# Nanobody mutations against a peptidase A2 domain-containing protein

The target is a peptidase A2 domain-containing protein from the Parcubacteria group.

Target sequence: MKFQYWTASGVLDTRGKMVKRPMLEVEFVDKDGIKTNAVGLIDSGADTTMLNIQYADSLGIKLDEKNTRNILGVGNGTVRVYVSRFRFKIKRMEGGEIEVPAWYVDSNNVDILLGQEVFFELFKIKFEKDHGVFELSQVKK

Starting nanobody (both chains are numbered sequentially): QVQLQESGGGLVQPGGSLRLSCAASGSMRPSAAFGWYRQPPGKQREWVATITVGHQLLYADSVKGRFAISRDNAKNTVYLQMNDLKPEDTAVYYCNAILTTGNSWGQGTQVTVSS

Co-folded model of the target and the binder:
């Protein structure tokens, strides 16, 4: 199934063109039972799916202070993440709920990154940025 | 802790427009994700629109192209511009920070679309 690249508003590349990213719209059910949408960057450079820590509350996930990691951040420091899971459906794509391991991080620069662990094993992913699209195909058993 | 208050609802004819406001009292992070929801008469509350941490705008299919979510950080306020209103848009509209459980739902603001 083909999906459009999303324009990153207010962000220009070195040629002065607006940046476009391969963003995937997903659906989850929040802690109150309300179906809600979010969007995740398909990030082949991320080992593990990462979410802003603010999503844990909406998802009804109780973050455990005993289940944390320190990972390398940009620059000279590390950032603390909480280890948990993320369950979602891909909007406009048939199939059930997907569950991936996830890191929850308190950062103003992270919303949702869909990383290598599990997610990239479920789909063949074809990026056609010259046509402004990417394609997900379910991996056959 | 953030307290949110909805306003701007009213009675409007089909095809009309309204702008809803959600004023935050207290500290609201500029990057916080924020959502509009609605509850039509006799139906369950449903999601309408989101502005994400990454400043992406998301809409339910039923309102896409007619509604616009925006944020004014200087006023600590989130807006929902509703254009081309239809009778099925009749509902109590609620705002909520998608990413916090500390807030209960507010009173909401009534929107009624009727000829």

All structures and binding outcomes here are computed predictions, not laboratory measurements.

## T100R

The binder's Thr100, in CDR3, only grazes target Asp57. How does arginine compare?

Prediction: The mutant ranks better and becomes the parent sequence, the design on which further mutations are made. Arg100 still only grazes Asp57, while binder Leu58 adds contact with target Asn37. A positive charge near an aspartate may help, although no salt bridge appears.

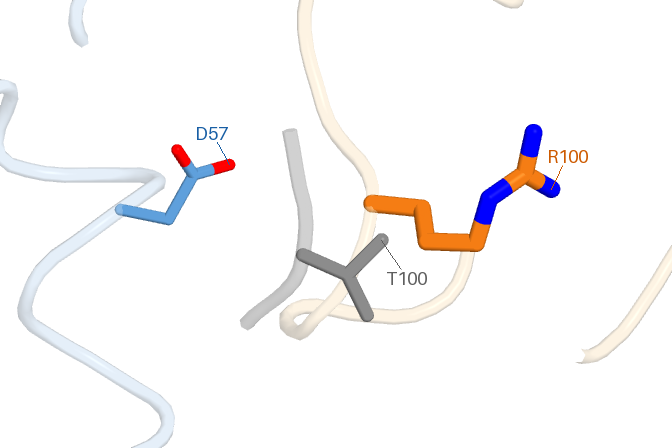
T100R beside target Asp57, with the old side chain in gray, the new one in orange and target residues in blue. In every panel, a dashed line is a polar contact in that particular model; the text counts only contacts that most of the models share.

## L58Y

Binder Leu58, in CDR2, rests against target Trp6, Glu25, Asn37 and Ala38. What happens with tyrosine there?

Prediction: It ranks far worse, and Leu58 stays. The mutant cannot be placed reliably on the target, so its contacts are unknown. The aromatic ring may be too bulky for this site.

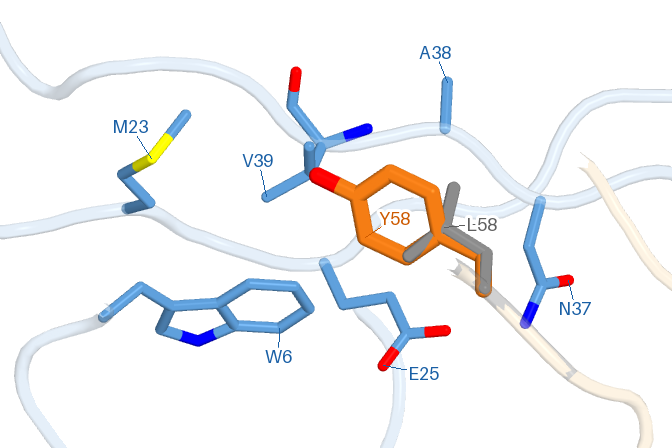
L58Y, overlaid on the earlier pose, with target Trp6, Met23, Glu25, Asn37, Ala38 and Val39.

## H55T/Y59Q

In the binder's CDR2, His55 makes no lasting target contact and Tyr59 skims target Lys91. What follows from changing both?

Prediction: The pair is inferior by the score and is dropped. The new residues engage the target as little as the old ones. Binder Ala33 gains a backbone hydrogen bond to target Gln54, but binder Gln56 loses its hold on target Thr7 and Met23. The effect may be indirect, and neither mutation can be singled out.

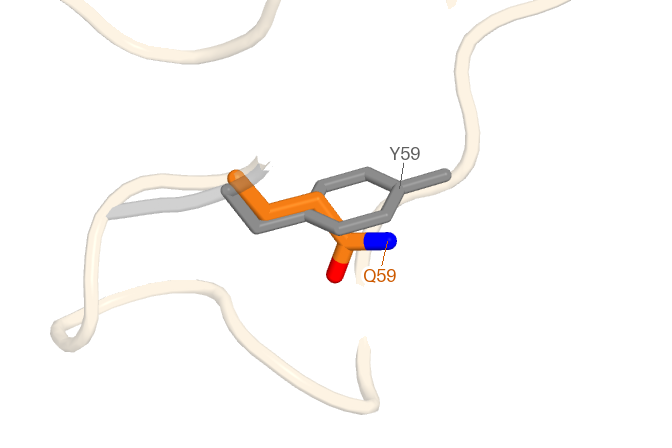
Y59Q, with no target residue near enough to draw.

## V53Y

Binder Val53, in CDR2, sits against target Asn52 and Asp111. How does a larger, aromatic side chain fare?

Prediction: The mutant ranks worse, leaving the parent sequence unchanged. Tyr53 finds no stable contact, and hydrogen bonds to target Asn108 and Thr7 disappear, although binder Arg100 gains a salt bridge to target Asp106. Compact valine probably fits where the ring cannot.

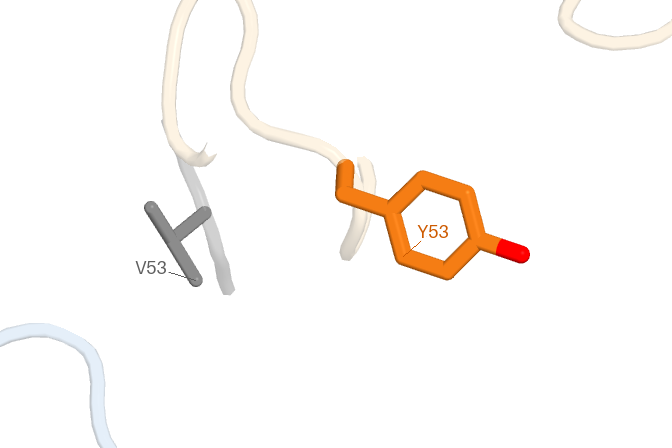
V53Y, with the old binder overlaid on the new pose and no target residue in drawing range.

## L58M

Binder Leu58 contacts target Trp6, Glu25, Asn37 and Ala38. What does methionine do in its place?

Prediction: This mutation is predicted to be severely damaging and is discarded. Met58 keeps most of those partners, trading Glu25 for Val39. Its CDR2 neighbors reach target Arg21 and Ser9, while binder Val53 leaves target Asn52. The contacts do not explain so large a drop, but leucine's branched shape may matter.

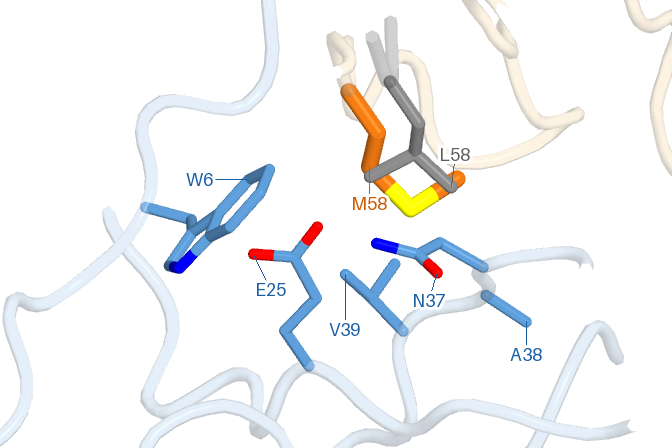
L58M with target Trp6, Glu25, Asn37, Ala38 and Val39.

## R100K

Binder Arg100 lies at the edge of target Asp57. Does lysine behave differently?

Prediction: Lysine is superior by the score and enters the parent sequence. Lys100 leans on target Ile53 and forms a salt bridge with target Asp106. The CDR2 backbone gains hydrogen bonds to target Tyr55 and Asp111, though binder Trp105 leaves target Ile34. The slimmer side chain plausibly fits along Ile53 while bringing its charge to the aspartate.

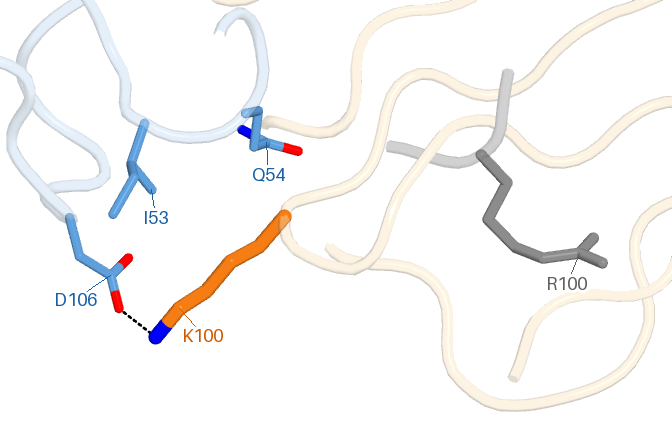
R100K with target Ile53, Gln54 and Asp106, the old binder overlaid on the new pose.

## V53K/K100H

Binder Val53 contacts target Asn52, Tyr55 and Asp111, while binder Lys100 meets target Ile53 and Asp106. What is the effect of replacing both?

Prediction: The double mutant ranks far worse and is set aside. Lys53 lies against target Asn52 and Asn108, hydrogen-bonding to the latter's backbone, and His100 merely brushes target Ser58. The Asp106 salt bridge from position 100 is gone, as are hydrogen bonds to target Asp111 and Asp57. Either mutation could contribute.

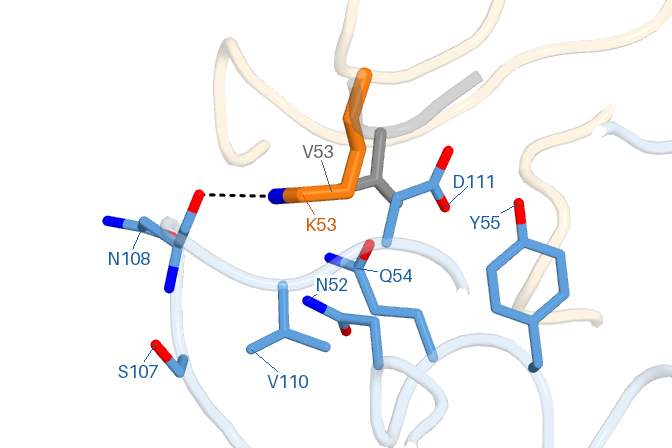
V53K with target Asn52, Gln54, Tyr55, Ser107, Asn108, Val110 and Asp111.

## G102H

Binder Gly102, in CDR3, makes only slight contact with target Asp57. What comes of adding a histidine side chain?

Prediction: The mutant ranks worse, so glycine remains. His102 has no consistent partner. Binder Ala33 gains a backbone hydrogen bond to target Gln54, but CDR2 loses those from its backbone to target Tyr55 and Asp111. Glycine's flexibility may help the loop settle.

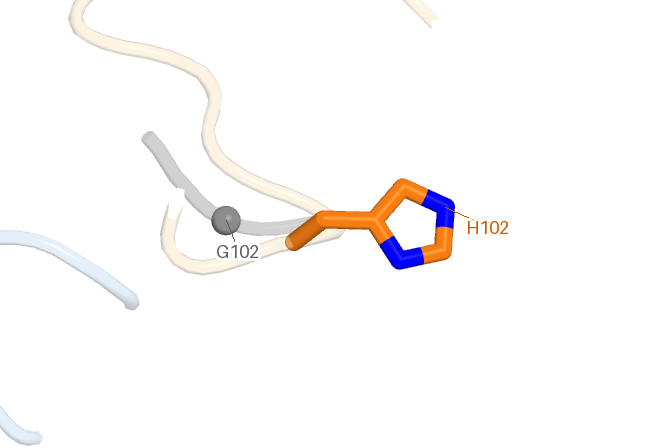
G102H, with the old binder overlaid on the new pose and no target residue close by.

## K100Q

Binder Lys100 lies along target Ile53 and pairs with target Asp106. How does neutral, polar glutamine compare?

Prediction: Glutamine is far inferior by the score and is not kept. Gln100 only grazes target Asp57, and CDR2 loses contacts with target Tyr55 and Asp111. Binder Leu99 gains contact with target Gln54, but this apparently cannot offset the missing charge.

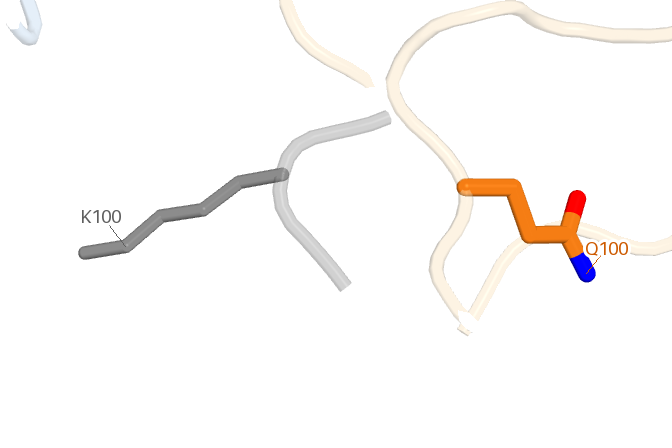
K100Q, with the old binder overlaid on the new pose and no target residue within drawing distance.

## S31D

Binder Ser31, in CDR1, hydrogen-bonds to target Asn108. What does aspartate change?

Prediction: The mutation is predicted to be tolerated, ranking about level, and the parent sequence keeps serine. Asp31 preserves the hydrogen bond and nestles against Asn108. Binder Arg29 loses its salt bridge to target Asp106, and binder Val53 its hydrogen bond to target Tyr55, so gains and losses may cancel.

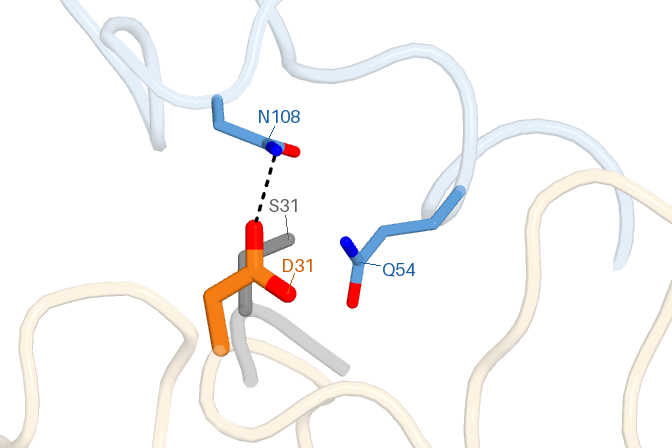
S31D with target Gln54 and Asn108.

## K100I

Binder Lys100 offers a hydrocarbon stem to target Ile53 and a charge to target Asp106. How does purely hydrophobic isoleucine perform?

Prediction: It ranks far worse, and lysine stays. Ile100 only skims target Gln54 and Asp57, and CDR2 again loses contacts with target Tyr55 and Asp111. Together with the glutamine result, this suggests that the position needs both reach and positive charge.

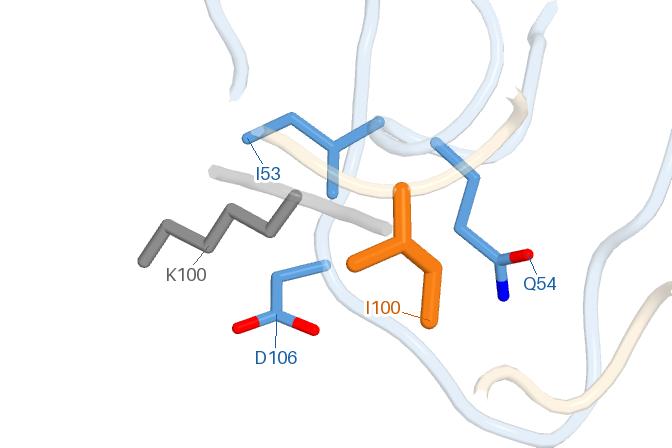
K100I with target Ile53, Gln54 and Asp106.

## L58A

In the current parent sequence, Leu58 contacts target Trp6, Glu25, Asn37, Ala38 and Val39. What happens when it is trimmed to alanine?

Prediction: The mutation is predicted to be highly damaging and is rejected. Ala58 hardly reaches Trp6, and the binder shifts. CDR1 picks up contacts with target Asn52, Gln54 and Tyr55, while framework Tyr37 and Arg45 come off target Ile34. Leucine seems to anchor the pose through a fit that tyrosine, methionine and alanine all fail to match.

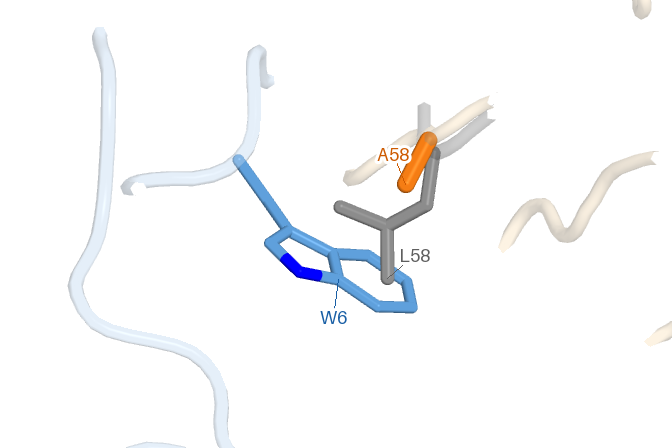
L58A with target Trp6, the old binder overlaid on the new pose.

## A32N/I98R

Binder Ala32, in CDR1, brushes target Gln54, and binder Ile98, in CDR3, rests on target Gln54 and Tyr55. How does the double mutant rank?

Prediction: It ranks far better and becomes the parent sequence. Asn32 and Arg98 keep their predecessors' partners. The backbones of binder Ser31 and Ala33 now hydrogen-bond to target Gln54, and binder Asn103 settles against target Asp57, while some CDR2 contact with target Tyr55 and Val39 is lost. The loops may sit better around the target helix, but neither mutation is tested alone.

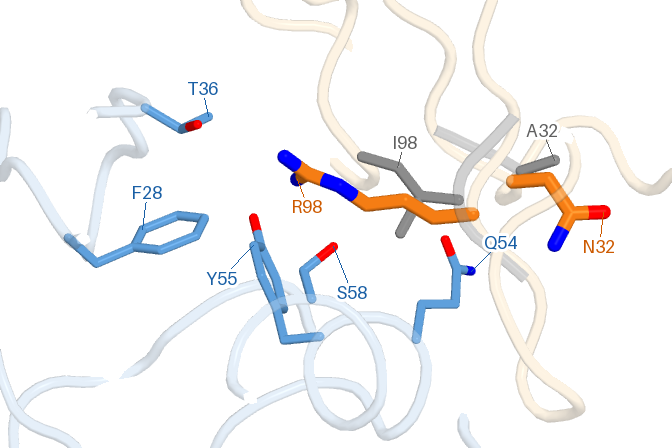
I98R and A32N with target Phe28, Thr36, Gln54, Tyr55 and Ser58.

## G54S

Binder Gly54, in CDR2, hydrogen-bonds through its backbone to target Asp111. What difference does serine make?

Prediction: The ranking is essentially unchanged, and glycine is retained. Ser54 keeps the backbone bond and adds a side-chain hydrogen bond and close contact with Asp111. The additions bring no evident gain, perhaps because the hydroxyl must give up water to make them.

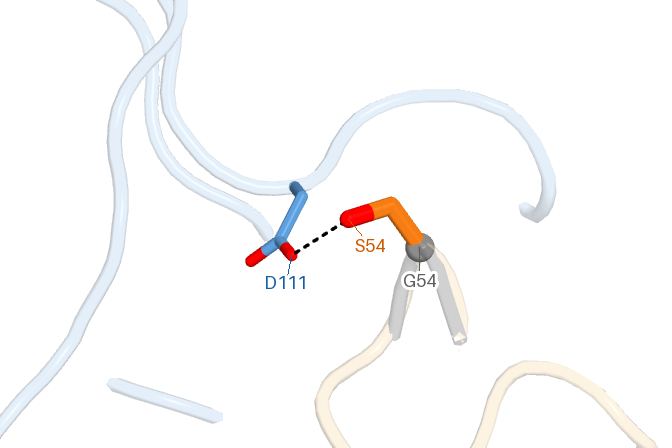
G54S with target Asp111.

## R98D/G102H

Binder Arg98 lies against target Gln54 and Tyr55, and binder Gly102 skims target Asp57. What results from aspartate and histidine at these positions?

Prediction: The mutant is far inferior by the score, so the parent sequence stands. Asp98 reaches only Gln54, His102 still just skims Asp57, and binder Asn103 loses packing on Asp57 and its hydrogen bond to target Ser58. Binder Lys64 also approaches the like-charged target Lys91. A short acidic side chain may suit this helix poorly, but G102H ranked worse alone on an earlier parent sequence, so the loss cannot be pinned on R98D.

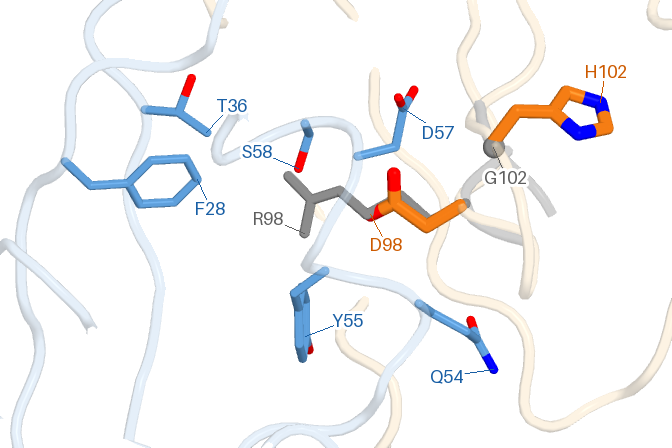
R98D and G102H with target Phe28, Thr36, Gln54, Tyr55, Asp57 and Ser58.

## What the predictions favor

The best design carries A32N/I98R/T100K and ranks far better than the start, with a confidently modelled interface.

Final sequence: QVQLQESGGGLVQPGGSLRLSCAASGSMRPSNAFGWYRQPPGKQREWVATITVGHQLLYADSVKGRFAISRDNAKNTVYLQMNDLKPEDTAVYYCNARLKTGNSWGQGTQVTVSS

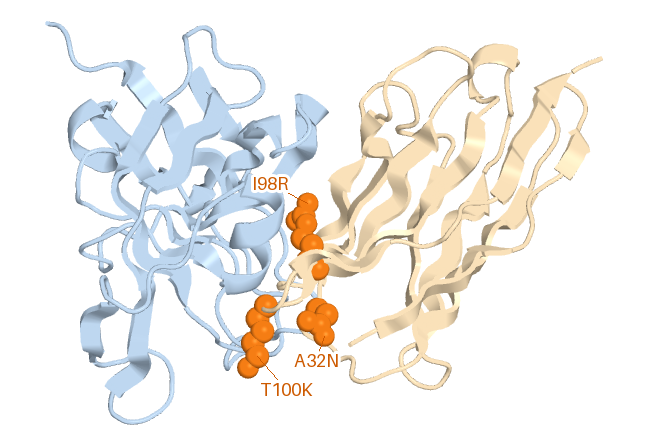
The final complex, with the target in pale blue, the binder in pale orange and side chains that differ from the start as orange spheres.

The predictions favor leucine at binder position 58, against target Trp6, Asn37 and Ala38, and compact valine at 53, against target Asn52 and Asp111. Position 100 does best with lysine, which joins binder Arg29 in pairing with target Asp106. Asn32 and Arg98 are favored together, with Arg98 and the CDR1 backbone engaging the helix at target Gln54 and Tyr55.

Around these, binder Asn103 meets target Asp57 and Ser58, and binder Gln56 covers target Trp6, Met23 and Val39. The framework rests on target Ile34, Thr36 and Asn37, and its Asp61 pairs with target Lys91. Binder position 31 accepts serine or aspartate, and 54 glycine or serine.

The predictions argue against replacing Leu58, putting tyrosine at 53 or histidine at 102, and removing the positive charge at 100. Extra contacts alone do not ensure a better ranking.